Engineer: How does a small protein grip a surface that mixes acids, arginines, polar amides and a little hydrocarbon? That is the problem posed by this site on a bacterial ribonuclease HI family protein.

The target sequence is: MLRATARQLHQEKLPPPERKAPVAGRTVRVYSDGAARGNPGPAGAGAVLTDAAGNVIARLGRYLGKQTNNVAEYEGLLLGLKHARELGYREVEVRADSQLLIRQLKGEYAVRHAGLKPLHAEALRLLRGFDRYHLQHVPREENALADEMSNRAIDEEMA

The starting minibinder, 85 residues long, is: MYENMTPEEREEYEKLKDDKDADELFDVGEWLIDELNKRMKTAGEEKRELAEKIKAEVPKEFLKAARSGKFDKFFEFIDESLEQI

Predicted structure:
């Protein structure tokens, strides 16, 4: 039972507003891509993080040295996932234009290439650290910013 | 993949390489060949013969998908192939 004071003066003031607004959404979208100039060749990893409304949170790129296209694709994903974890997001939506990468992460295709096995294992480890994750293949046209970041990483290193 | 191509298929592929989409699809084809080779090590004679036939078809399906832009058809071919082996 509440105190008599509460009943007596029950035109209570509204609680003061919280000192800061709740953070909108705990989901981040990670767009990832890899680029290589040759297969193998000079390669770059790229990732773009957005919120659910599509606002860009981060643009990431990293030069990889000489690598295959598929290694670069995985490195782009790792770059984005690591940053999403550093920012404290608990839920992630992965968007990539590599069917092979997406199907391997879903367990639909085996990972046979020795160079991909550790990258695949690390990607799964990072994904399983989120409370929830979703994997989605997207057409290349819907992945343009991540593609730009991967290519920029190569271009800036070679400039 | 390249070693499974006829000379005519190799010539067509040379026009496509360095295209990002074609390079990715080629790598998927190489993945399928590696997967089929792995499965053949423990397969009986009938499945080994089927896998060899499928490996010969991989370049044809790759080129068909690369020409048309219908990459989903190549992944359908992969899934159907793996179900048979």

Analyst: Every structure and binding change here is a computed prediction, with nothing measured. Each variant edits the running best binder and is compared with it.

Engineer: In binder helix 2, Glu24 hydrogen-bonds to target Ser98 and Gln99, while Trp31 rests against target Leu100, Tyr109 and Arg112. Should E24D+W31N be avoided?

Analyst: Yes, predicted binding drops, and the variant has no reliable placement. Losing the large ring may be responsible, but the two edits cannot be separated here.

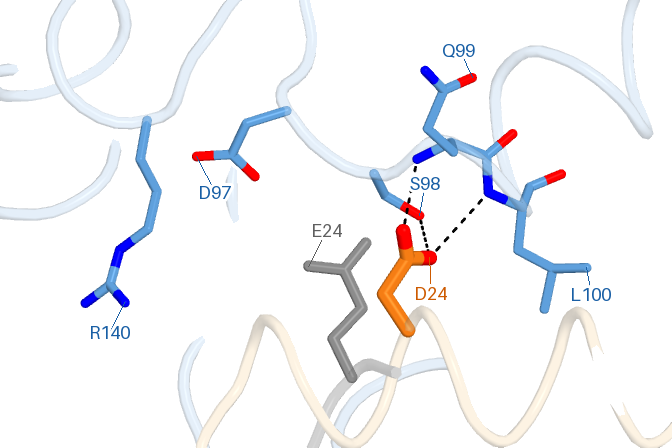
E24D is shown near target Asp97, Ser98 and Gln99, with the old side chain gray, the new one orange and target residues blue. Throughout, dashed lines are the polar contacts of just the one model drawn; the text goes by what most predictions agree on, which may be fewer bonds.

Engineer: Asp79, in binder helix 4, forms a salt bridge with target Arg103 and a hydrogen bond with target Tyr109. How does D79L compare with the running best?

Analyst: Its predicted affinity falls short. The pose is uncertain, but leucine can make neither polar interaction, which probably explains the loss.

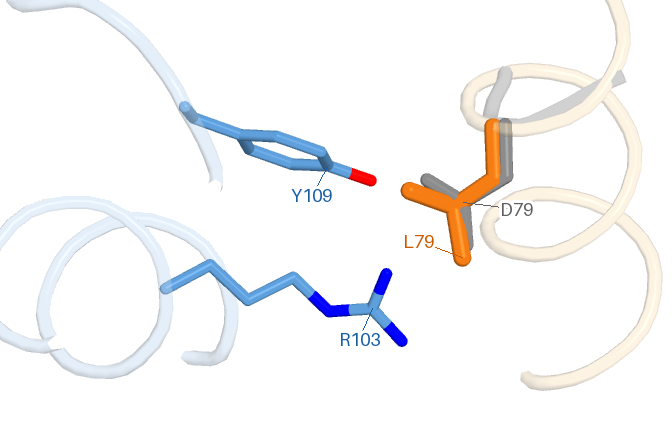
D79L is laid onto the earlier design's pose beside target Arg103 and Tyr109.

Engineer: Asp23, in binder helix 2, only grazes target Asn39 and Asn69. Is D23N predicted to be an improvement?

Analyst: Yes, and it carries forward. Asn23 itself just brushes target Asn39, but binder Lys20 gains salt bridges with target Glu73 and Asp97. Shedding a negative charge may help the helix settle beside those acids.

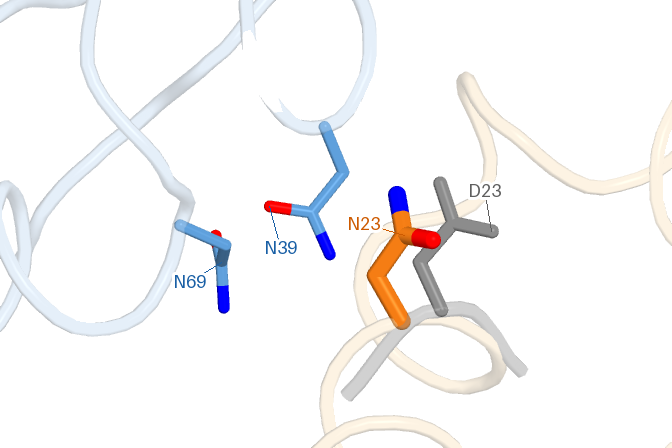
D23N is shown with target Asn39 and Asn69.

Engineer: Binder Asn23 has that light contact, and Glu35, further along helix 2, pairs with target Arg112. How would binding shift with N23Y+E35Q?

Analyst: It would likely weaken. No dependable pose emerges, so added bulk and the lost charge pair both remain possible causes.

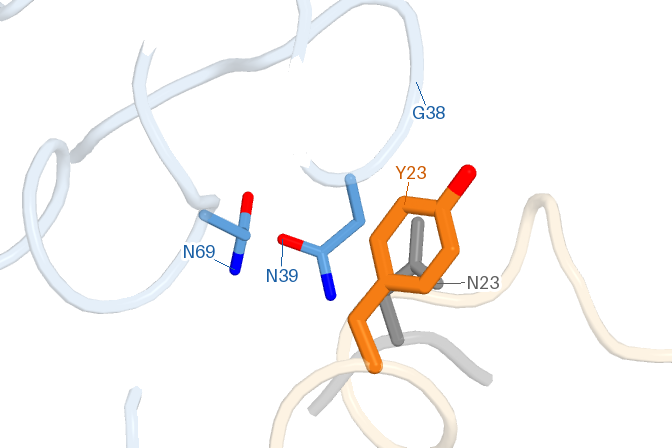
N23Y is shown with target Gly38, Asn39 and Asn69.

Engineer: Binder Trp31 lies against target Leu100 and Tyr109, and Phe75, in binder helix 4, against target Gln99. Would dropping W31V+F75D from the panel mean missing a better binder?

Analyst: No, predicted binding declines sharply. The new contacts are unresolved, but removing both aromatic rings plausibly strips away much of the nonpolar packing.

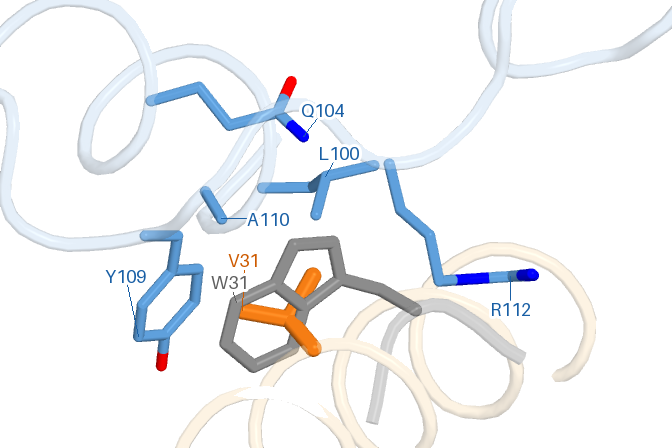
W31V is shown with target Leu100, Tyr109 and Ala110.

Engineer: Lys38, in binder helix 2, presses against target Arg112, positive beside positive. Should K38E be avoided?

Analyst: No, it boosts predicted binding and joins the running best. Glu38 still lies against the arginine without a modelled salt bridge, so relief of charge repulsion is the likely benefit.

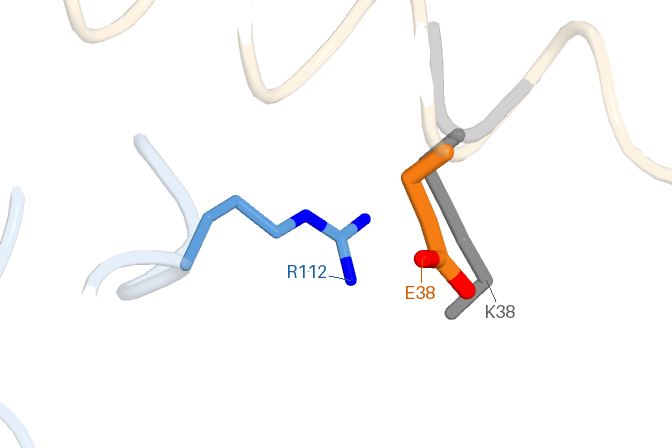
K38E is shown with target Arg112.

Engineer: Lys20, in binder helix 2, bridges target Asp33, Glu73 and Asp97, and binder Glu35 pairs with target Arg112. How does K20Y+E35W compare?

Analyst: It falls far short in predicted affinity, with no trustworthy pose. Both edits replace salt-bridging groups with bulky neutral rings, and either could do the damage.

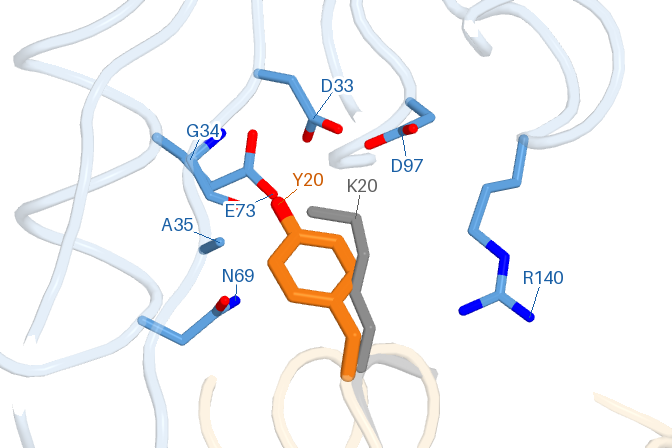
K20Y is laid onto the earlier design's pose among target Asp33, Glu73, Asp97 and Arg140.

Engineer: Binder Lys20 holds those same acids, while its neighbour Asp21 forms a salt bridge with target Arg140. Is K20H+D21E a predicted improvement?

Analyst: No, it is roughly equal, so the running best stands. His20 hydrogen-bonds to target Asp97, and both new residues lean on target Arg140. These contacts may offset the lost salt bridges, which suggests lysine is not the only workable choice.

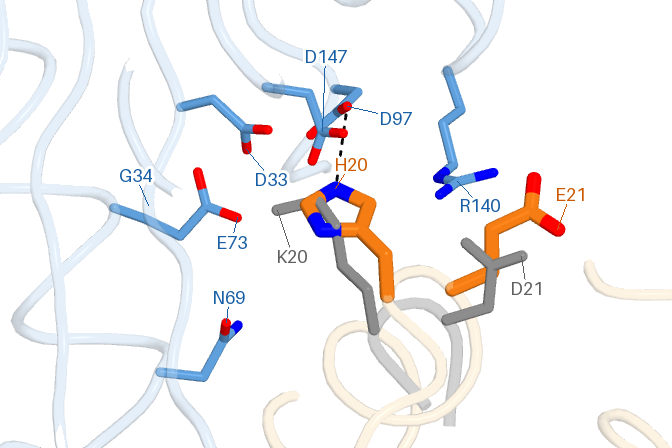
K20H+D21E is shown with target Asp33, Glu73, Asp97 and Arg140.

Engineer: In binder helix 2, Glu24 touches target Ser98 and the Gln99 backbone, while Asp27 hydrogen-bonds to target Asn39 and the Asn70 backbone. How would binding shift with E24H+D27Q?

Analyst: It would likely weaken. His24 hydrogen-bonds to target Glu73 and the Asp97 backbone, and Gln27 to target Asn70, but the bonds to target Asn39 and Gln99 disappear. The new bonds apparently do not repay the loss.

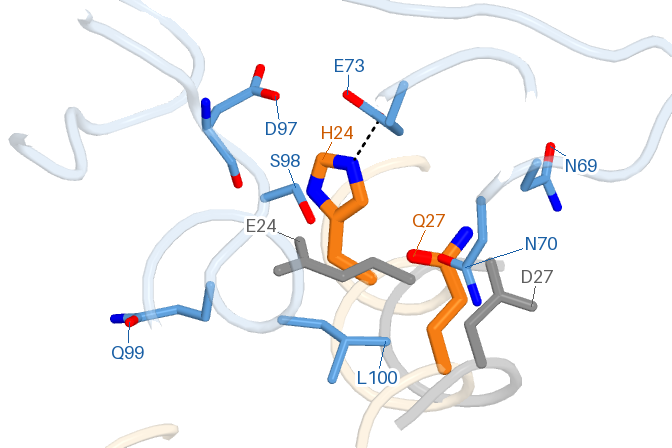
E24H+D27Q is shown with target Asn70, Glu73, Asp97 and Ser98.

Engineer: Binder Glu35 still forms its salt bridge with target Arg112. Would leaving out E35S mean missing a better binder?

Analyst: No, computed binding declines steeply. Ser35 hardly reaches the arginine, and binder Lys20 loses a hydrogen bond to the backbone of target Gly34. As a lone edit, this suggests that glutamate's reach and charge matter here.

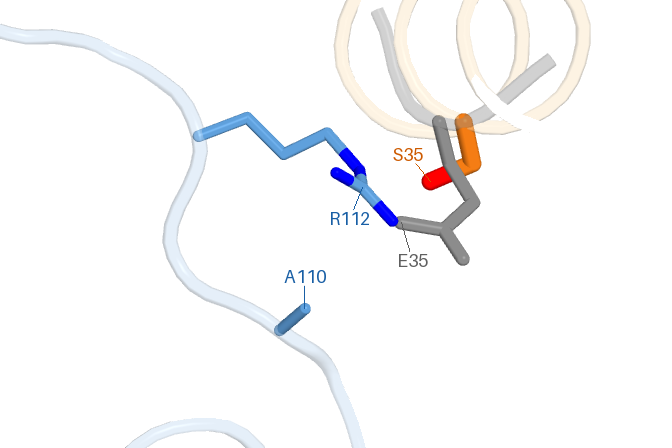
E35S is shown with target Ala110 and Arg112.

Engineer: In binder helix 2, Val28 skims target Leu100, while Trp31 covers target Leu100 and Tyr109 and hydrogen-bonds to the Ala110 backbone. Should V28A+W31Y be avoided?

Analyst: No, it greatly boosts predicted binding, and both edits carry forward. Ala28 still skims the leucine, while Tyr31 keeps tryptophan's contacts and adds packing against target Ala110. Binder Asp79 gains a hydrogen bond to target Tyr109, though binder Phe75 leaves target Arg103. The smaller side chains may seat the helix better, but neither earns the credit alone.

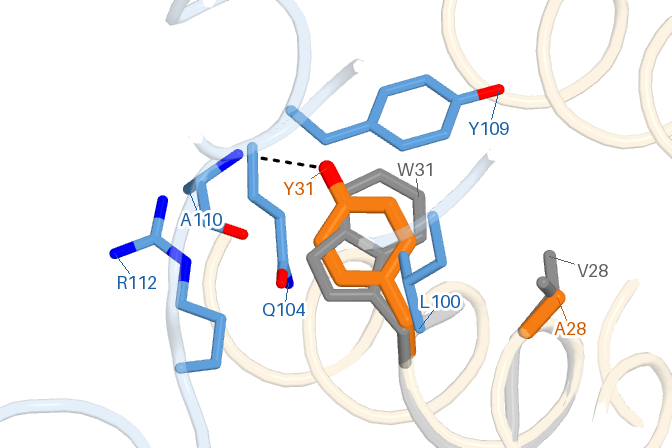
V28A+W31Y is shown with target Leu100, Tyr109 and Ala110.

Engineer: In binder helix 4, Phe75 and Ile78 both sit against target Tyr109, and Phe75 also meets target Gln99. How does F75D+I78V compare with the running best?

Analyst: Its modelled affinity falls far short. Asp75 only brushes target Gln99, and Val78 scarcely reaches target Tyr109. Lost hydrophobic packing probably outweighs a new hydrogen bond from binder Asp27 to target Asn69.

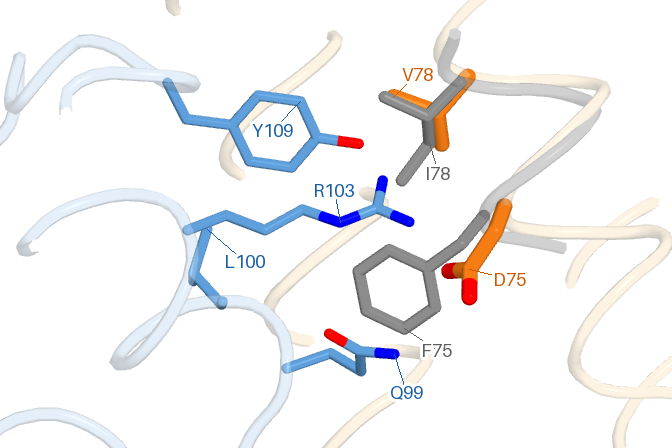
F75D+I78V is shown with target Gln99, Arg103 and Tyr109.

Engineer: Lys17, in binder helix 1, grazes target Gly38 and Asn39, and binder Asp79 bonds to target Arg103 and Tyr109. Is K17T+D79V predicted to be an improvement?

Analyst: No, a large step backward. Thr17 settles against target Gly38, but Val79 keeps neither polar bond. Binder Tyr31 also loses its hydrogen bond to target Ala110, and binder Ile78 its packing with target Tyr109. Given D79L, the missing aspartate is the likelier cause.

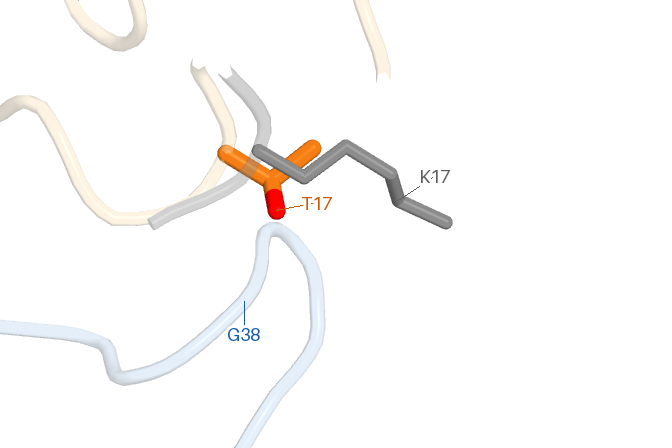
K17T is shown with target Gly38.

Engineer: Binder Glu24 now sits near the like charges of target Asp33, Glu73 and Asp97, while Phe71, in binder helix 4, has no consistent target contact. How would binding shift with E24D+F71K?

Analyst: It would probably strengthen, and both edits are kept. Binder Asp24 and Asp27 each gain a hydrogen bond to target Asn69. Asp24 clears target Asp33 while staying near the other acids, and Lys71 just reaches target Asp97. Either edit could ease the electrostatics. This also points to W31N as the problem in E24D+W31N, although the background differs.

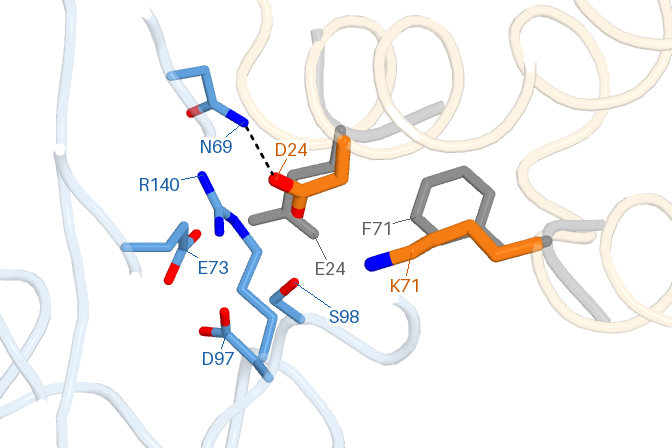
E24D+F71K is shown with target Asn69, Glu73 and Asp97.

Engineer: Phe26, in binder helix 2, lightly touches target Asn39, and binder Asp79 holds target Arg103 and Tyr109. Would dropping F26A+D79S mean missing a better binder?

Analyst: No, expected binding declines. Ala26 makes no lasting contact, and Ser79 keeps the hydrogen bond to target Tyr109 but loses the salt bridge. Binder helix 4 gains contacts with target Gln99 and Leu100, while binder Asp18 and Asn23 lose theirs with target Gly38 and Asn39. Either edit may contribute.

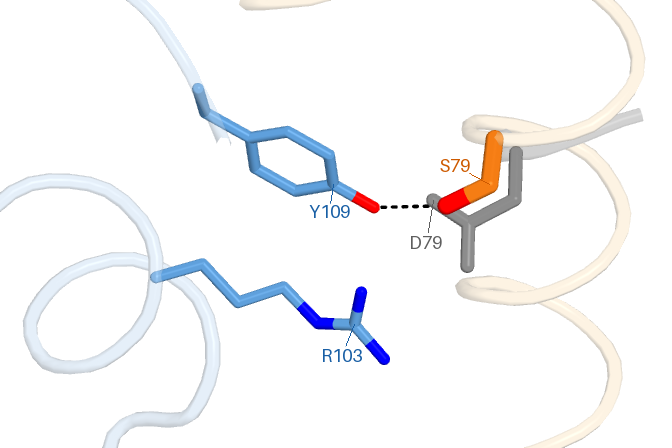
D79S is shown with target Arg103 and Tyr109.

Engineer: Binder Asp27 hydrogen-bonds to target Asn39, Asn69 and Asn70, and binder Tyr31 nestles against target Leu100, Tyr109 and Ala110. Should D27A+Y31L be avoided?

Analyst: Yes, predicted binding drops heavily. Ala27 only rests on target Asn70, and Leu31 only on target Tyr109. Neither side chain can hydrogen-bond, so two separate patches probably loosen together.

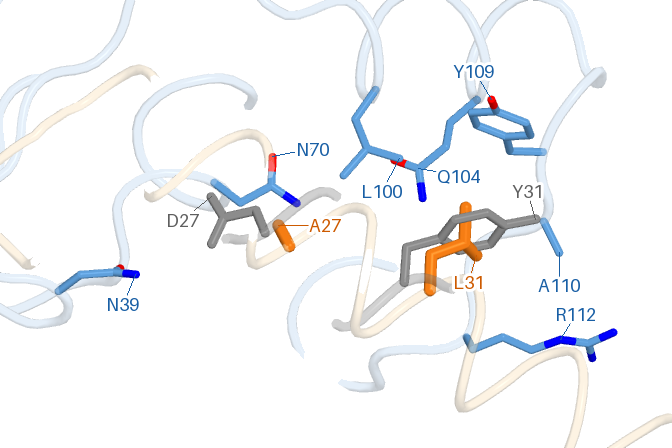
D27A+Y31L is shown with target Asn39, Asn70, Leu100, Tyr109 and Ala110.

Engineer: Asp34, in binder helix 2, lies against target Arg112, and binder Asp79 retains its bonds to target Arg103 and Tyr109. How does D34N+D79S compare?

Analyst: It falls far short in predicted affinity. Asn34 keeps the packing and Ser79 the hydrogen bond, but the salt bridge is gone. Each edit removes a negative charge beside a target arginine, which may explain the drop.

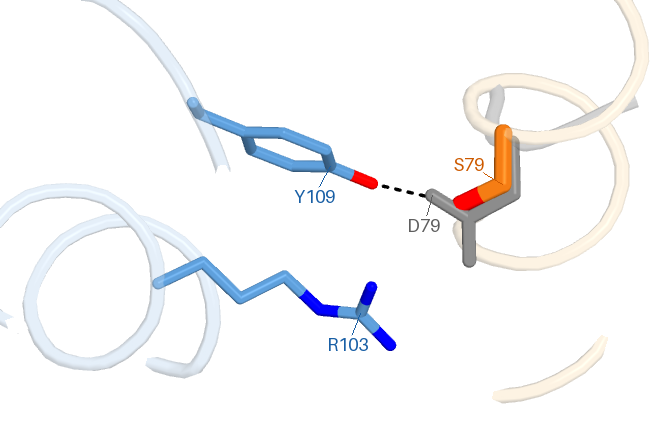
D79S is shown beside target Arg103 and Tyr109.

Engineer: Which design ranks best overall?

Analyst: The one carrying D23N+E24D+V28A+W31Y+K38E+F71K. It is predicted to bind far better than the start, with a confidently modelled interface.

Its sequence is: MYENMTPEEREEYEKLKDDKDANDLFDAGEYLIDELNERMKTAGEEKRELAEKIKAEVPKEFLKAARSGKKDKFFEFIDESLEQI

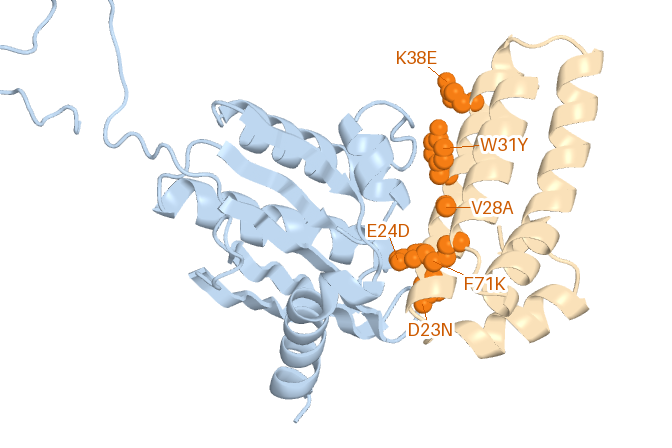
The final complex is shown with the target pale blue, the binder pale orange and side chains that differ from the start as orange spheres.

Engineer: What does this target want from a binder?

Analyst: The predictions favor an interface carried by binder helices 2 and 4, with acids facing the target's arginines. Single edits support binder Glu35 and Glu38 beside target Arg112, and binder Asp79 beside target Arg103. Near the target's acidic cluster, they favor lysine at binder position 20, although histidine is tolerated alongside Glu21. Facing the target's asparagines, they favor a neutral amide at binder position 23 and short, hydrogen-bonding aspartates at 24 and 27, with Asp24 accompanied by Lys71.

Around target Leu100 and Tyr109, they favor a hydrogen-bonding aromatic ring at binder position 31, best as tyrosine paired with Ala28, and large hydrophobic side chains at 75 and 78. The evidence for these positions, as for 20, 24 and 27, comes from paired edits. The predictions argue against removing the acids at binder positions 35 and 79, placing a positive charge beside target Arg112, or replacing the rings at binder positions 31 and 75 with smaller, nonaromatic side chains.